# Substitutions in a minibinder against a Rhodobacterales replication protein

The target was a replication protein from Rhodobacterales.

Target sequence: MSRKRRMFDIDLPAMEDIPVGKVPDKVLEKRRGPMAAAISENAEALKDQQSTEDAIRVENDRLAHELVRLRSEGLVTEHIDLKKVVSEKLTRDRKPGPDPELDELKASIQDIGLSNPIRVERRADGRFDLIQGMRRLSAYRALLEETGDSGYAQIPAGISDAANLDDSYRRMVDENLIRKDISFAEMGALARAYAEDPANDCQDVDKAVTVLFKSASYTKRSYIRAFASLLMMLDKVLEHPNEIPRNVGVDLKRKLDGEPGLIRQLSTALLKEPDRDSAQELAILRSFLTREAEGDAKPRAQSAEKPRRAKTTFQVPGRAGIAKCSASSGRMEVRYNLDFTRVDRAKLEQAIATLIDDLREEEDITHG

Starting binder sequence: MTVREEIRMLKTELAEEYDWVMRFQFESRRALRALREKGFTPKEVDEFREFFDGQDARGQARIAELRRRLAAARARL

All structures and binding effects reported here were predicted; none were measured.

## p.Phe26Lys

Binding was evaluated for p.Phe26Lys, which was predicted to hurt it, and the parent was retained. In the binder's first helix, Phe26 had rested against target Glu121, Asp129, Leu130 and Ile131. Lysine probably replaced this aromatic packing poorly despite the nearby acids, although the candidate could not be placed reliably on the target.

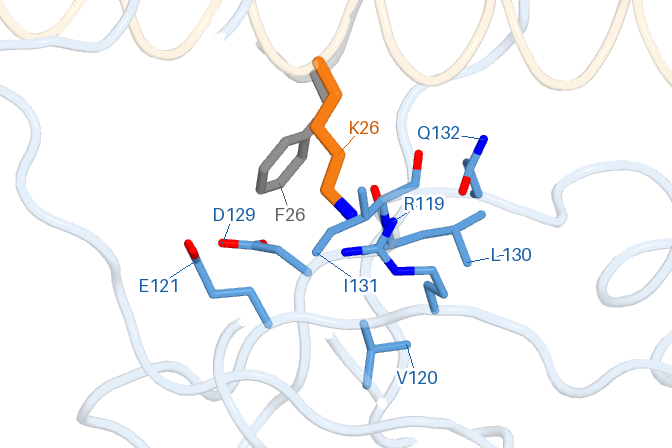
Binder p.Phe26Lys overlaid on the parent's pose, with the old side chain gray, the new one orange and target residues, including Glu121, Asp129, Leu130 and Ile131, blue. Dashes in these pictures mark polar contacts in a single prediction; the text follows the consensus of the predictions, so the two can differ.

## p.Arg58Met

The p.Arg58Met substitution spared predicted affinity and was not carried forward. Arg58, in the binder's second helix, had formed a salt bridge with target Glu186 and a hydrogen bond to the backbone of target Asp181. These bonds may have been dispensable, but the candidate's pose was too uncertain to show what methionine did.

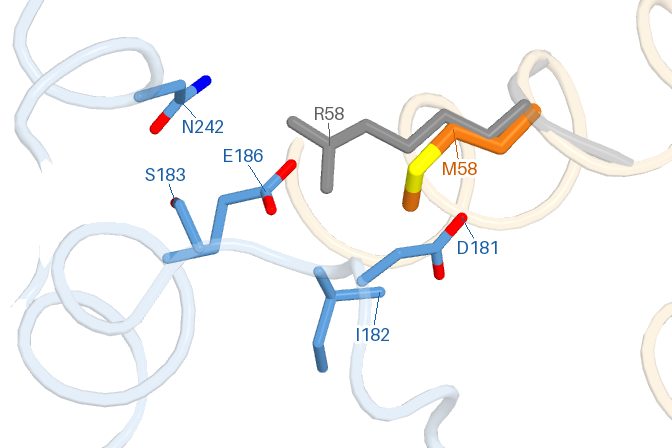
Binder p.Arg58Met overlaid on the parent's pose, beside target Asp181 and Glu186.

## p.Glu44Leu

With p.Glu44Leu, predicted binding improved greatly, and the candidate became the parent. Glu44, in the binder's second helix, had made no stable target contact, whereas leucine packed against target Ala193, Tyr194 and Asp197. It plausibly helped by burying nonpolar surface and removing a negative charge near that aspartate. The binder also shifted, bringing its Ala31 against target Ser168.

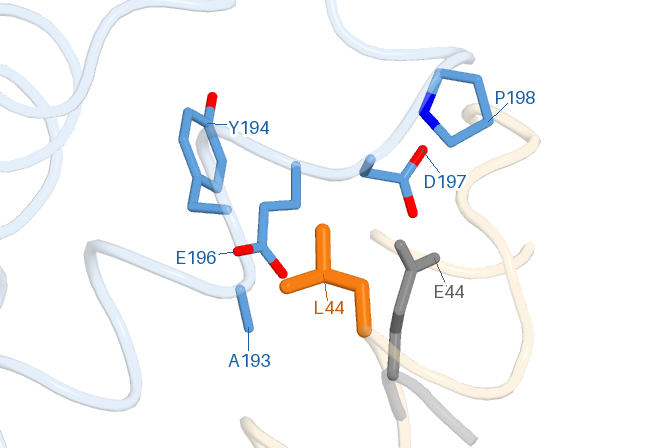
Binder p.Glu44Leu with target Ala193, Tyr194 and Asp197.

## p.Glu17Arg and p.Glu37Phe

With p.Glu17Arg and p.Glu37Phe in place, the binder was predicted to underperform the parent by a wide margin, and both were dropped. In its first helix, Glu17 had formed a salt bridge with target Arg179, while arginine found no stable partner. Binder residue 37 only grazed target Leu165 before and after. Neither the lost bridge nor the added aromatic ring could be blamed alone.

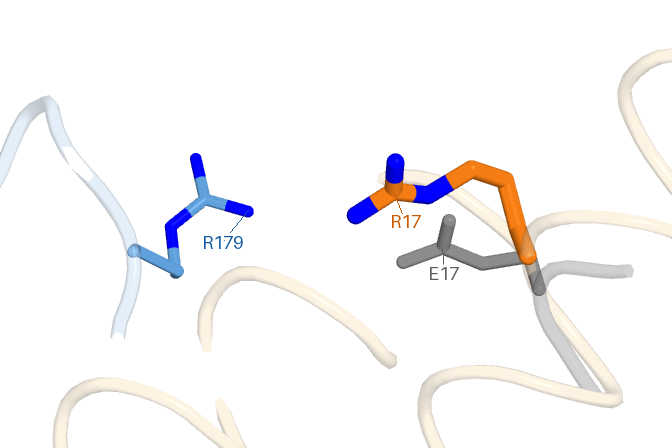
Binder p.Glu17Arg with target Arg179.

## p.Trp20Tyr

Relative to the parent, p.Trp20Tyr kept predicted affinity at baseline and was not adopted. At this first-helix position, both residues lay against target Leu177 and Arg179 and hydrogen-bonded to the former's backbone. Either aromatic ring with a hydrogen-bond donor apparently served.

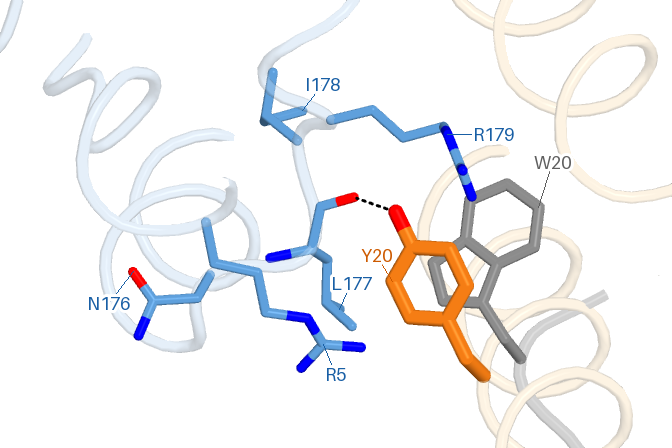
Binder p.Trp20Tyr with target Leu177 and Arg179.

## p.Thr41Phe

There was reason to expect much weaker binding with p.Thr41Phe, which was rejected. Thr41, in the loop between the binder's helices, had hydrogen-bonded to target Asp197 through both backbone and side chain. Phenylalanine preserved the backbone bond and the packing against target Asp197 and Pro198, but lacked the hydroxyl.

The pose moved, and binder Lys11 and Asp19 lost their salt bridges to target Glu104 and Arg136, respectively. A small polar residue here may therefore have helped to position the whole binder.

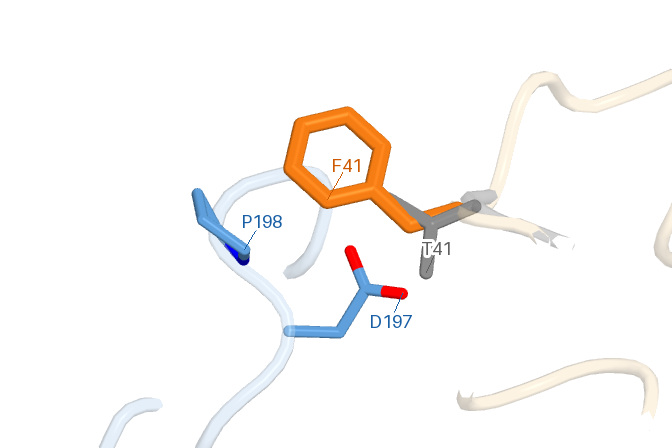
Binder p.Thr41Phe with target Asp197 and Pro198, the parent overlaid on the candidate's pose.

## p.Glu27Gln

Binding was modelled for p.Glu27Gln, which neither helped nor hurt, so the parent stood. Glu27, in the binder's first helix, had paired with target Arg171 and touched target Met172 and Leu177. Glutamine kept only the methionine contact, suggesting that the salt bridge gave little net benefit.

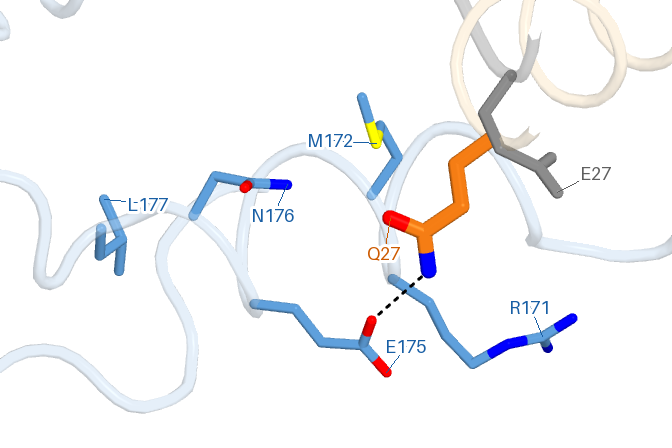
Binder p.Glu27Gln with target Arg171, Met172 and Leu177.

## p.Gln55Tyr

The p.Gln55Tyr substitution left computed affinity about the same and was set aside. At this second-helix position, both residues contacted target Arg179 and Ile182, while the hydrogen bond to the target backbone moved from Arg179 to Asn176. Added packing against target Asn176 may have been offset elsewhere, as binder Trp20 lost its hold on target Leu177.

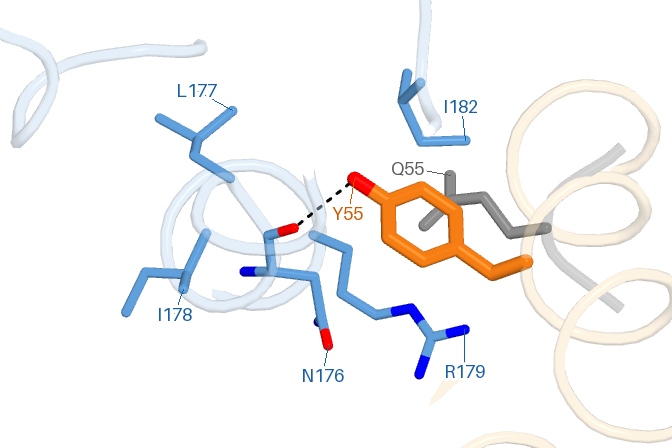
Binder p.Gln55Tyr with target Asn176, Arg179 and Ile182.

## p.Arg23Glu and p.Gln55Ile

For p.Arg23Glu combined with p.Gln55Ile, predicted binding improved, and both were carried forward. Arg23, in the binder's first helix, had paired with target Glu175. In a shifted pose, glutamate instead paired with target Arg119, hydrogen-bonded to target Gln132 and touched target Ile131.

In the binder's second helix, Ile55 gave up glutamine's hydrogen bond but stayed against target Ile182, a suitably nonpolar partner. This candidate did not separate the two contributions.

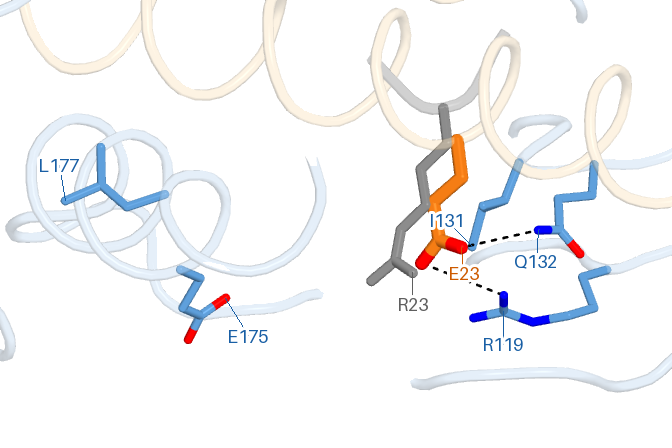
Binder p.Arg23Glu with target Arg119, Ile131, Gln132 and Glu175.

## p.Tyr18Asp

Against the new parent, p.Tyr18Asp held predicted affinity at baseline and was not kept. Tyr18, in the binder's first helix, had leaned on target Arg135, whereas aspartate formed a salt bridge with target Arg92. One interaction seemingly compensated for the other on this basic surface.

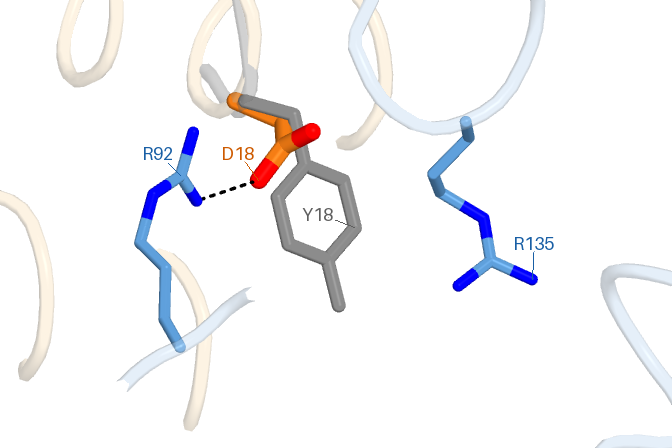
Binder p.Tyr18Asp with target Arg92 and Arg135.

## p.Glu17Lys

The p.Glu17Lys candidate was predicted to match the parent and did not replace it. Binder Glu17 had by then paired with target Lys180; lysine lost that bridge and placed a positive charge near target Arg179. This tolerance suggested that charge reversal alone had not caused the earlier decline with p.Glu17Arg and p.Glu37Phe, although both the parent and the side chain differed.

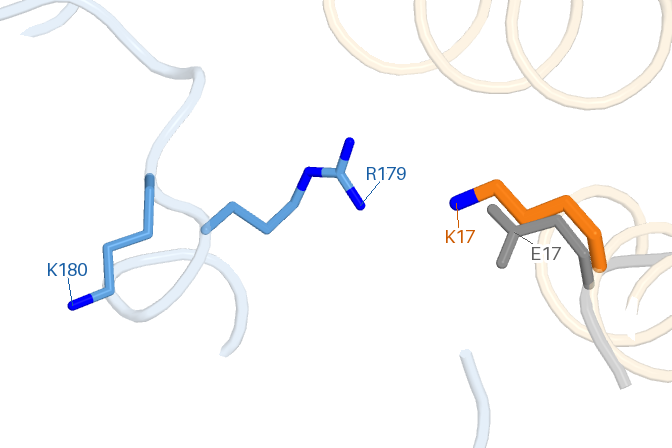
Binder p.Glu17Lys with target Arg179 and Lys180.

## p.Glu23Arg and p.Arg67Lys

Together, p.Glu23Arg and p.Arg67Lys were expected to make binding neither stronger nor weaker, and the parent was retained. Restoring binder Arg23 removed the bonds to target Arg119 and Gln132, leaving only glancing contacts. In the binder's second helix, Arg67 had merely brushed target Pro98, and lysine had no steady partner. The result hinted that binder Ile55 mattered more than Glu23 in the earlier gain, though neither was isolated.

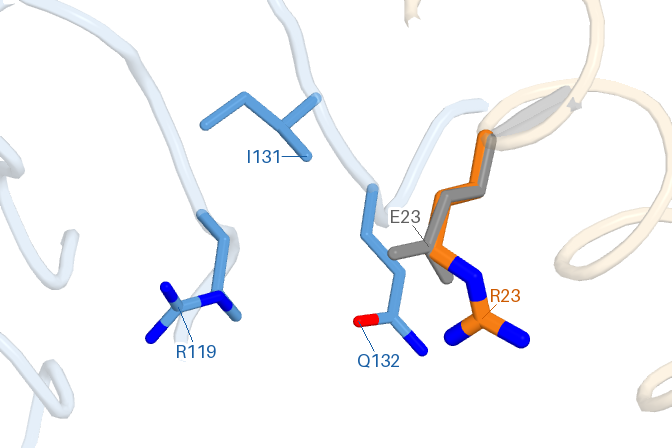
Binder p.Glu23Arg with target Arg119, Ile131 and Gln132.

## p.Met22Asp

Binding was computed for p.Met22Asp, which helped, and this candidate became the parent. Met22, in the binder's first helix, had lain against target Leu130, Ile131, Gln132 and Met134. Aspartate kept the Gln132 and Met134 contacts and hydrogen-bonded to the target backbone at Gly133 and Met134. These residues sat at the start of a target helix, where free backbone amides and the helix dipole probably favored a short acidic side chain. Binder Glu23 also gained a backbone-to-backbone hydrogen bond with target Ile131.

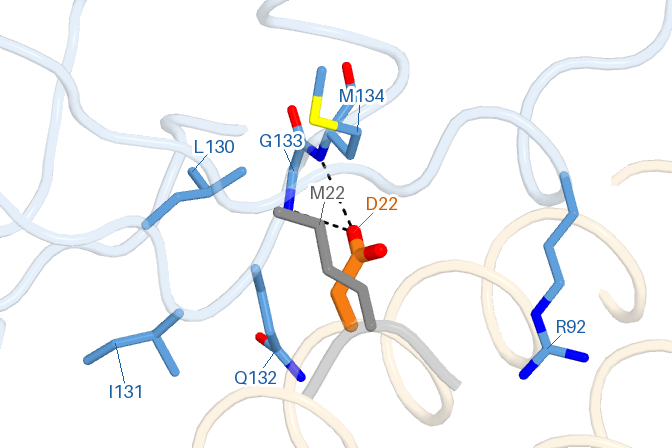
Binder p.Met22Asp with target Gln132, Gly133 and Met134.

## p.Glu23Gln

The p.Glu23Gln substitution preserved predicted affinity and was not adopted. Binder Gln23 lost the salt bridge to target Arg119 but maintained the packing and hydrogen bonds with target Ile131 and Gln132. A negative charge here again appeared unnecessary.

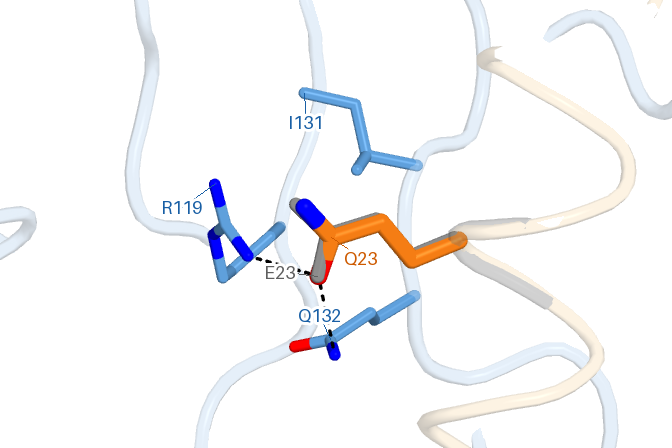
Binder p.Glu23Gln with target Arg119, Ile131 and Gln132.

## p.Ala31Gly and p.Arg69Gln

With p.Ala31Gly and p.Arg69Gln, modelled binding was essentially unaffected, and neither was kept. Ala31, in the binder's first helix, had nestled against target Tyr169 and Met172, while glycine scarcely reached target Ser168 and Tyr169. Binder residue 69, in the second helix, had no stable target contact in either form. The contacts did not explain why the lost packing was tolerated.

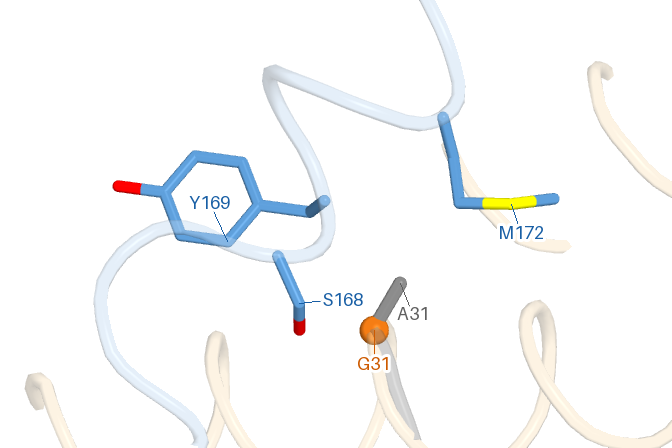
Binder p.Ala31Gly with target Ser168, Tyr169 and Met172.

## Overall design and target preferences

The best design carried p.Met22Asp, p.Arg23Glu, p.Glu44Leu and p.Gln55Ile. It was predicted to bind far better than the starting binder, through a confidently modelled interface.

Final binder sequence: MTVREEIRMLKTELAEEYDWVDEFQFESRRALRALREKGFTPKLVDEFREFFDGIDARGQARIAELRRRLAAARARL

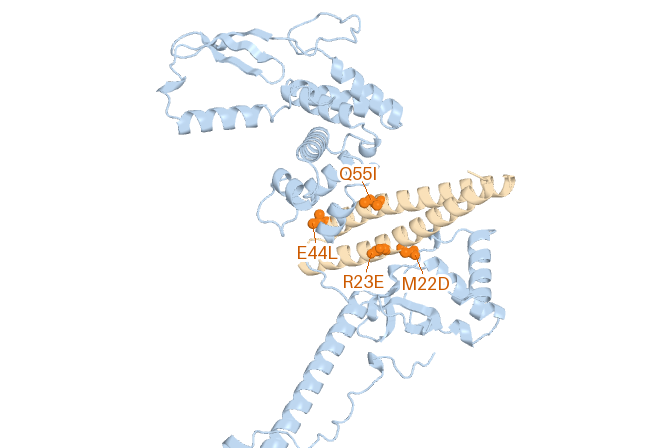
The whole final complex, with the target pale blue, the binder pale orange and side chains that differ from the start as orange spheres.

The predictions most clearly favored nonpolar leucine at binder position 44, against target Ala193 and Tyr194, and aspartate at position 22, accepting hydrogen bonds from the target backbone. They also favored keeping aromatic Phe26 and small, hydrogen-bonding Thr41 in the binder. Nonpolar Ile55 was favored jointly with Glu23, whose charge appeared optional. Binder Phe40, Phe48, Phe51 and Phe52 covered a largely hydrophobic target surface including Tyr169, Val173 and Leu190, but were never varied.

The predictions disfavored lysine at binder position 26, phenylalanine at 41, and Arg17 combined with Phe37. Gaining or losing individual salt bridges at binder positions 17, 18, 23 and 27 mattered little in single substitutions, so the target appeared to reward fitted nonpolar packing and well-placed hydrogen bonds more than additional charge pairs.